# Swapping Residues at a Nanobody–Hydrolase Interface

## The starting design and how it sits

The target is a glycoside hydrolase family 95-like protein from an unclassified *Caulobacter*; glycoside hydrolases are enzymes that cut bonds between sugars. The sequence used here may be only one domain of it.

Target sequence: MTEMILQSRNDQIYLLPALPSAWPSGHVTGLRARGAVGVDVSWTRGKLESAVLTAAADGRHHVRYGASAIDLDVKKGQRVRLTARDGVLRRA

The binder is a nanobody, a single antibody domain that recognizes its partner mainly through three loops, CDR1 to CDR3.

Starting binder sequence: QVQLQESGGGLVQAGGSLRLSCAASGQTFSTYNIGWFRQAPGKEREFVALISSRGRQIYYADSVQGRFTISRDNAETTVYLQMNSLKPEDTAVYYCAAARRILGPKPSDFDYWGQGTQVTVSS

Residues are numbered sequentially along each chain, not by an antibody scheme. Every structure and every change in binding described below is computed by a model; none has been measured.

In the starting pose, the binder's CDR2 lies along target residues S25 to T29. Three binder residues, R56, I58 and Y60, form backbone-to-backbone hydrogen bonds with target T29, H27 and S25 respectively. Between them, binder Q57 rests on target V28, and binder Y59 rests on target W23 and W43. Target W23 is a hub: binder F47 from the framework and I102 and P105 from CDR3 also lean on it, with P105 reaching target A22 too. At the edge, binder D62 contacts target P24 and forms a salt bridge with target R45, while binder Q65 covers target S25 and T44.

Each variant below is built on the reference, meaning the best design so far, and is compared with it.

## R56N + Y59W

Both swaps fall in CDR2. R56 holds target T29 through its backbone, and Y59 lies against target W23 and W43. Asparagine is shorter and uncharged; tryptophan keeps the aromatic character but is bulkier.

Introduced into the reference, R56N + Y59W produces a predicted loss in binding to the target. The reference stays as it was. The model does not settle on a reliable placement for either new residue, so no new contacts can be described. Tryptophan's extra bulk may be hard to fit where tyrosine sat, but the pair does not show which swap matters.

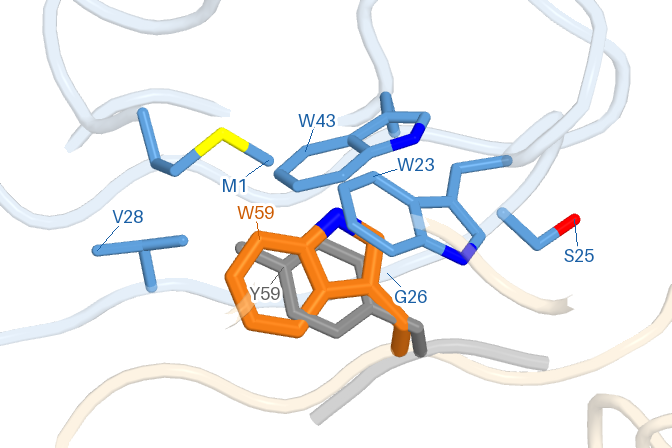
Y59W in close-up, with the old side chain gray, the new one orange and target residues blue, including W23, V28 and W43. Only one of the repeated predictions is pictured each time, with dashes for its possible hydrogen bonds; a bond that most other predictions lack is treated as absent in the text.

## R56P + I58Y + I102A

R56 and I58 supply backbone hydrogen bonds to target T29 and H27, while I102, in CDR3, rests on target W23. The swaps bring in a rigid proline, a large aromatic ring and a much smaller alanine.

If R56P + I58Y + I102A is engineered into this binder, the target is expected to find it a much looser partner. The reference is kept. None of the three residues has a dependable modelled position. Proline is a plausible problem where the backbone itself does the bonding, though the three effects cannot be separated.

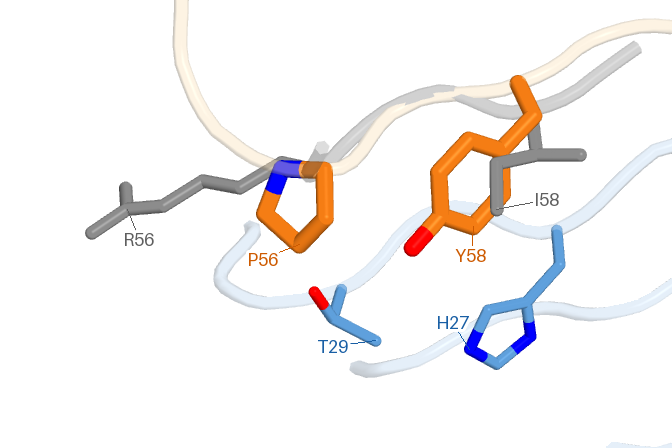
The I58Y and R56P swaps beside target H27 and T29.

## Q57S + I58N

Q57 covers target V28, and its neighbor I58 bonds through its backbone to target H27. Serine shortens the first side chain; asparagine replaces a greasy second one with a polar one.

According to the structural model, Q57S + I58N greatly decreases binding to the target, and the reference does not change. Again the new contacts are too uncertain to read. The likely cost is lost side-chain surface at 57, lost hydrophobic character at 58, or both.

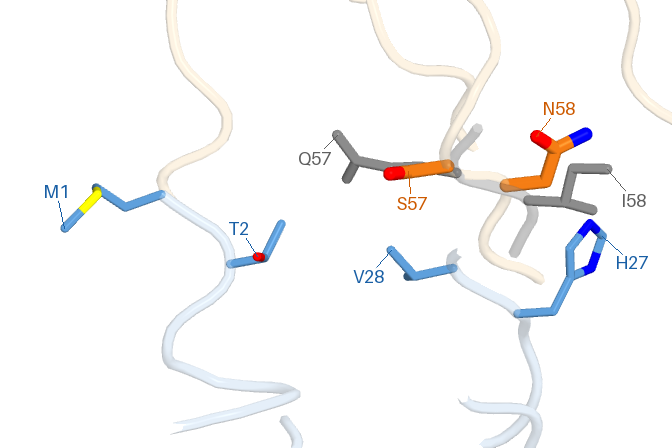
The I58N and Q57S swaps, drawn with target M1, T2, H27 and V28.

## I58T

This variant tests position 58 alone. Threonine is smaller than isoleucine and carries a hydroxyl group. The residue it replaces makes the backbone hydrogen bond to target H27.

If this binder is edited by I58T, it is predicted to bind the target less strongly. The reference carries on without the swap. The model gives no trustworthy position for T58, but with only one change in play, the loss can be assigned to it. Added polarity is a reasonable suspect.

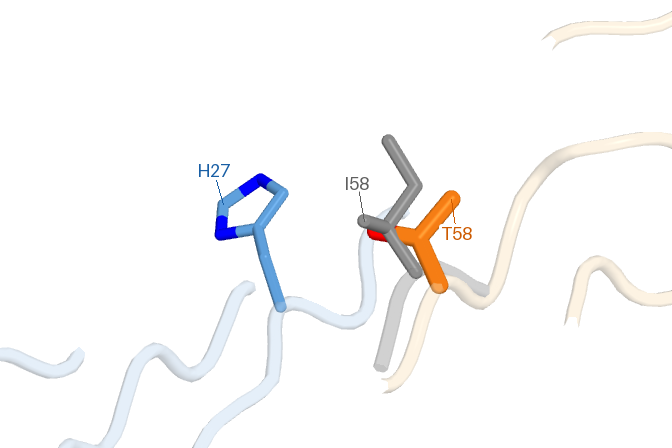
The I58T swap next to target H27.

## R56Q + I58V

The same two backbone-bonding positions change together. Glutamine removes the arginine's charge but keeps a fairly long polar side chain; valine stays hydrophobic and is slightly smaller than isoleucine.

Bottom line on R56Q + I58V: improved binding, by the model's prediction. This variant becomes the reference, now carrying Q56 and V58. Both backbone hydrogen bonds, to target T29 and H27, survive, and the V58 side chain now also rests against target H27. A compact hydrophobic side chain appears to suit position 58, although this pair alone cannot divide the credit.

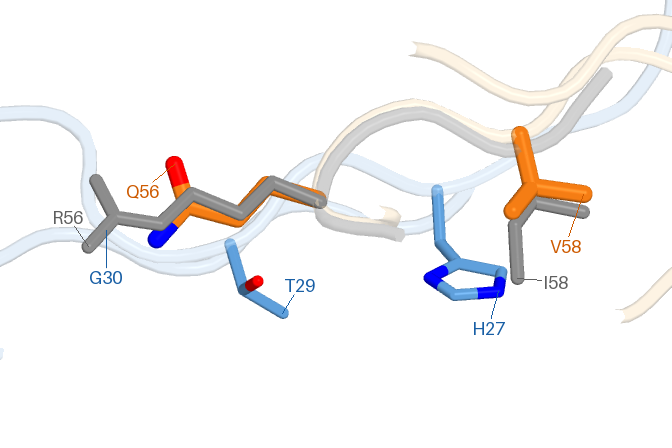
The R56Q and I58V swaps alongside target H27, T29 and G30.

## L50M + Y59L + I102V

All three residues belong to the region around target W23. L50, in CDR2, only grazes it; Y59 covers it along with target W43; I102 rests on it from CDR3. Every replacement is hydrophobic, but Y59L gives up an aromatic ring.

Binding of the target by this binder after L50M + Y59L + I102V is predicted to deteriorate sharply. The reference remains in place. No replacement has a reliable modelled position. Losing the aromatic ring beside two target tryptophans may contribute, but the other two swaps could as well.

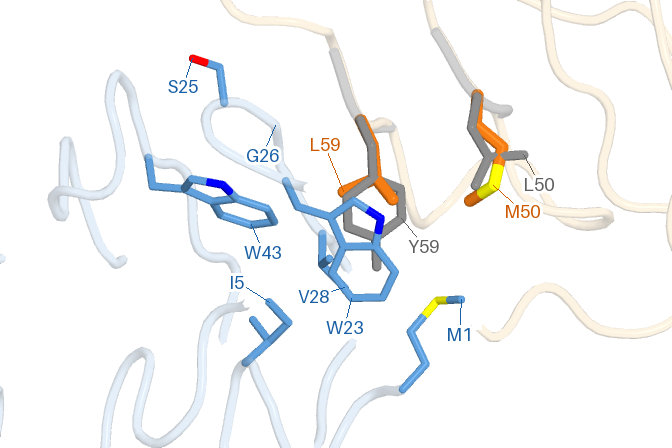
The Y59L and L50M swaps, with target M1, I5, W23 and W43 among the residues drawn.

## Q56R + V58I + F110Y

The first two swaps restore the starting residues at positions that bond through their backbones to target T29 and H27. The third adds a hydroxyl group to F110, a CDR3 residue with no steady contact with the target.

Introduced into the reference, Q56R + V58I + F110Y produces a predicted loss in binding to the target, so Q56, V58 and F110 are retained. Both backbone hydrogen bonds persist, and I58 still touches target H27. Y110 gains no steady contact, while the unedited I102 loses its hold on target W23. That loss may matter, but its cause among the three swaps is unclear.

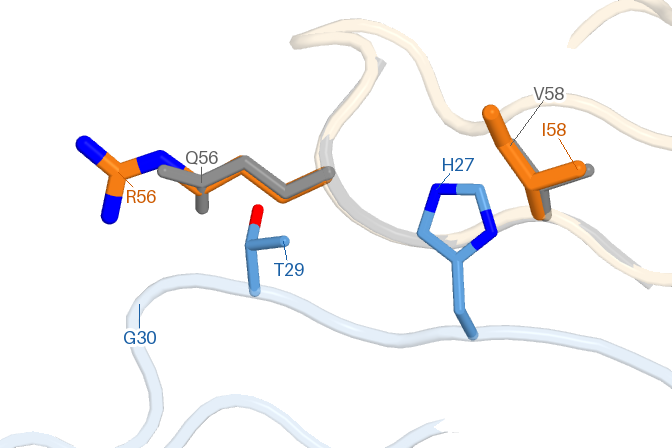
The Q56R and V58I swaps near target H27, T29 and G30.

## L50I + Y59D + G104P

L50 and G104 each lie at the margin of target W23, and Y59 covers both target W23 and W43. The swaps reshape one hydrophobic side chain, replace an aromatic ring with a short, negatively charged group, and put proline in place of a flexible glycine.

If L50I + Y59D + G104P is engineered into this binder, the target is expected to find it a far looser partner. The reference stands. The modelled contacts of all three new residues are unreliable. A charged group is a poor replacement for an aromatic one beside tryptophans, which may explain part of the loss.

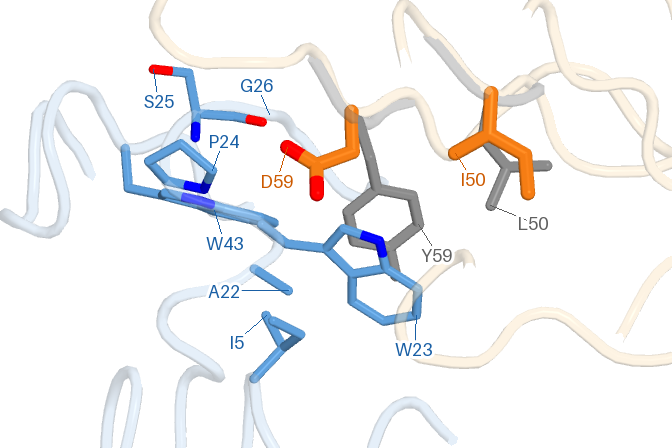
The Y59D and L50I swaps laid onto the earlier design's pose, with target A22, W23, P24 and W43 among the residues drawn.

## Q56R + Q57H + L103R

Q56 bonds through its backbone to target T29, and Q57 rests on target V28. L103, in CDR3, has no steady target contact. Arginine returns at 56, histidine enters at 57, and a positive charge replaces a greasy side chain at 103.

According to the structural model, Q56R + Q57H + L103R increases binding to the target. The variant becomes the reference, with R56, H57 and R103 joining V58. The listed contacts are essentially the same: R56 keeps its backbone bond, H57 still covers target V28, and R103 touches nothing steadily. They do not explain the gain or show which swap supplies it.

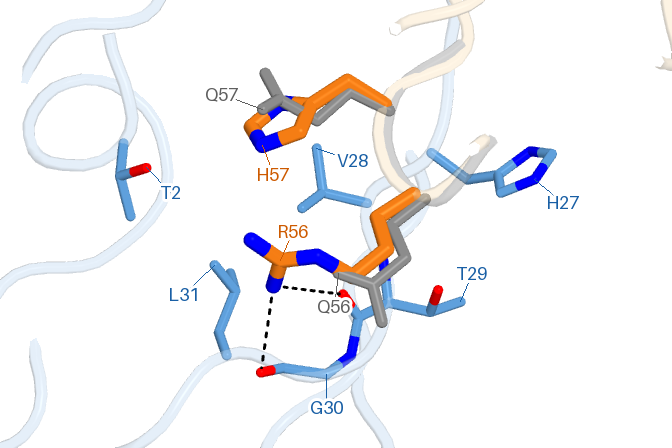
The Q56R and Q57H swaps, with target H27, V28 and T29 among the residues drawn.

## Y59E + G104P

Y59 again lies on target W23 and W43, and G104 just reaches target W23. Glutamate brings a negative charge on a longer side chain than aspartate; proline stiffens position 104.

If this binder is edited by Y59E + G104P, it is predicted to bind the target much less strongly. The reference keeps Y59 and G104. Neither new residue is placed with confidence. Charge in an aromatic setting is again a likely problem, but proline's share remains unknown.

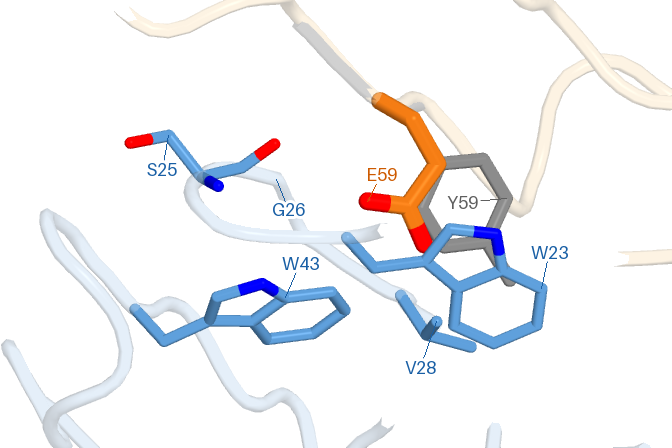
The Y59E swap near target W23, V28 and W43, among other residues.

## H57F + V58I

H57 covers target V28, while V58 combines its backbone bond to target H27 with side-chain contact. Phenylalanine is larger and more hydrophobic than histidine; isoleucine is slightly larger than valine.

Bottom line on H57F + V58I: much poorer binding, by prediction. The reference is unchanged. Yet F57 gains contacts, reaching target M1 and I5 as well as V28, and I58 keeps both of its interactions with target H27. The contacts therefore do not explain the loss, and more touching surface does not by itself bring a better predicted result.

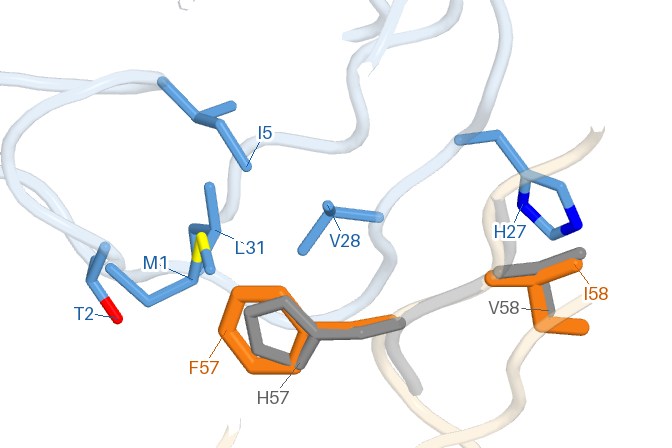
The H57F and V58I swaps, with target M1, I5, H27 and V28 among the residues drawn.

## F110Y

Here the CDR3 swap stands alone. F110 has no steady contact with the target, and tyrosine differs from it only by a hydroxyl group.

Binding of the target by this binder after F110Y is predicted to deteriorate sharply, and F110 stays in the reference. Y110 makes no steady target contact either, so the interface offers no direct explanation. An indirect effect on CDR3 is possible, but not demonstrated.

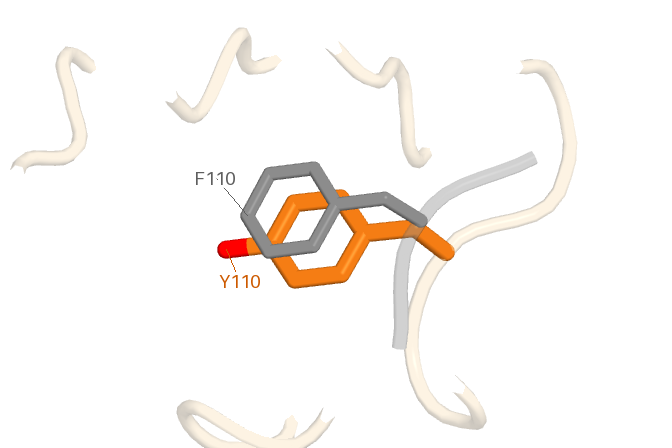
The F110Y swap, where no target residue is close enough to be drawn.

## L50W + Y59Q + P105T

In the current reference, L50 rests firmly on target W23, Y59 covers target W23 and W43, and P105 touches target A22 and W23. The swaps introduce a bulky aromatic residue at 50 and polar side chains at 59 and 105.

Introduced into the reference, L50W + Y59Q + P105T produces a large predicted loss in binding to the target. None of the swaps is kept. Their new positions are not modelled reliably. Replacing two largely nonpolar contacts with polar groups could weaken the cluster around target W23, though L50W may also contribute.

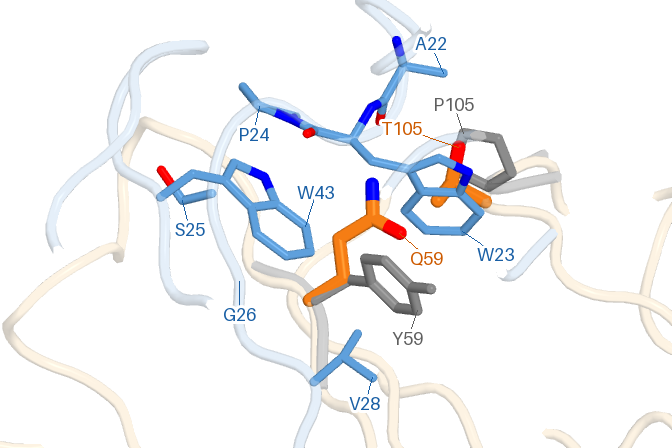
The Y59Q and P105T swaps laid onto the earlier design's pose, with target A22, W23 and W43 among the residues drawn.

## G104T

G104 sits in CDR3 at the fringe of target W23. Threonine gives this position a small side chain with both a methyl and a hydroxyl group.

If G104T is engineered into this binder, the target is expected to find it a tighter partner. The variant becomes the reference, and T104 is carried forward. Its contact with target W23 remains marginal, so the gain is not explained by a clear new interaction. Threonine is less flexible than glycine, which may help steady the loop.

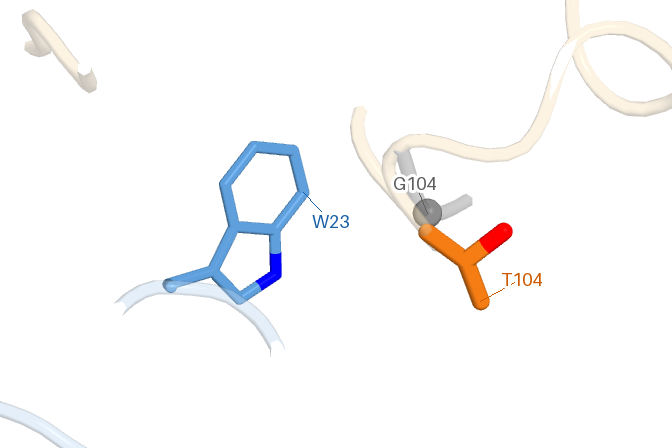
The G104T swap beside target W23.

## Y59H

Y59 now touches target M1 and I5 in addition to W23 and W43. Histidine is also aromatic, but smaller and more polar.

According to the structural model, Y59H greatly decreases binding to the target, and the reference retains Y59. H59 still rests on both target tryptophans but no longer reaches M1 or I5. Because this swap is tested alone, the loss belongs to it; reduced hydrophobic coverage is a likely reason.

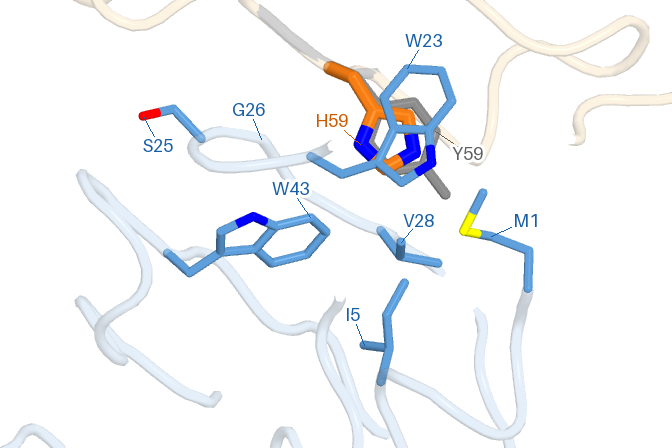
The Y59H swap, with target M1, I5, W23 and W43 among the residues drawn.

## V58I

V58 bonds to target H27 through its backbone and touches it with its side chain. Isoleucine adds a single carbon.

If this binder is edited by V58I, it is predicted to bind the target less strongly. The reference keeps V58. I58 retains the backbone bond but loses the side-chain contact, so the slightly larger group may fit less well here.

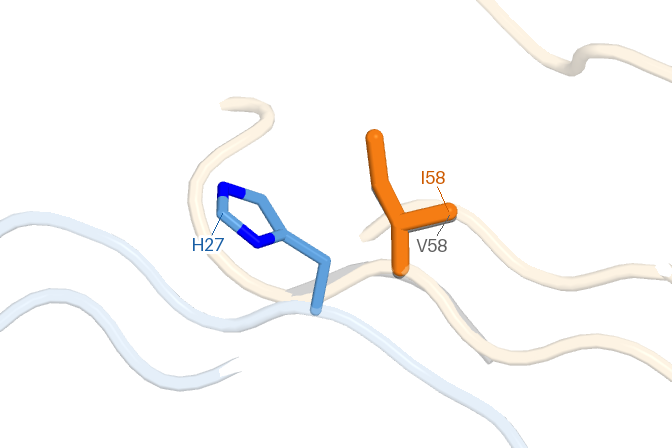
The V58I swap at target H27.

## The final design

The best design is the G104T variant. Relative to the start, it carries Q57H, I58V, L103R and G104T; position 56 is arginine once more.

Final binder sequence: QVQLQESGGGLVQAGGSLRLSCAASGQTFSTYNIGWFRQAPGKEREFVALISSRGRHVYYADSVQGRFTISRDNAETTVYLQMNSLKPEDTAVYYCAAARRIRTPKPSDFDYWGQGTQVTVSS

It is predicted to bind far better than the starting design, with moderate confidence in the modelled interface. The three CDR2 and framework backbone bonds remain, while binder L50, Y59, I102, P105 and F47 surround target W23. Binder D62 now hydrogen-bonds to target S25 instead of forming the salt bridge with R45.

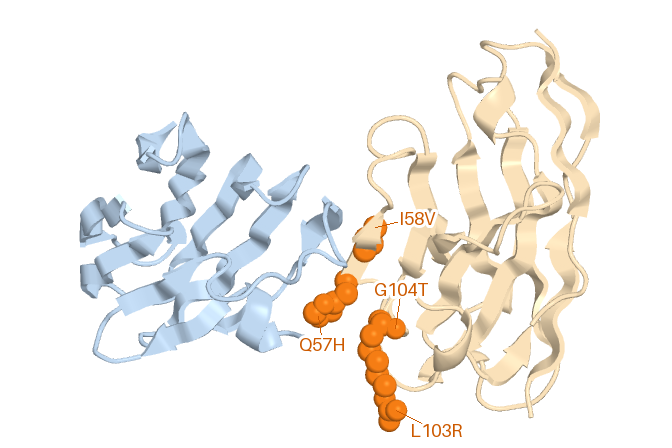
The whole final complex, with the target pale blue, the binder pale orange and the side chains that differ from the start shown as orange spheres.

## What this target wants from a binder

The predictions favor a binder whose CDR2 follows target S25 to T29 through backbone bonds while hydrophobic and aromatic side chains gather around target W23.

Position 59 favors tyrosine. All six replacements appear in losing variants, and histidine fails on its own; the others came with companions. Position 58 favors valine: isoleucine and threonine each lose when tested alone, and the variants with asparagine or tyrosine also fall.

At 56, the backbone bond tolerates arginine or glutamine, while asparagine and proline appear only in losing combinations. Histidine at 57 belongs to a winning combination, but its own share is unproven. Serine and phenylalanine there appear only in losing pairs.

Around target W23, the predictions favor keeping L50, I102 and P105, though no swap at these positions was isolated. At 104, threonine is favored over glycine, while proline appears only in losing company. F110 is best left alone despite its lack of target contact. Above all, the predictions advise against charge or lost aromatic bulk at 59 and added polarity at 58, and they show that extra contacts do not guarantee a better predicted outcome.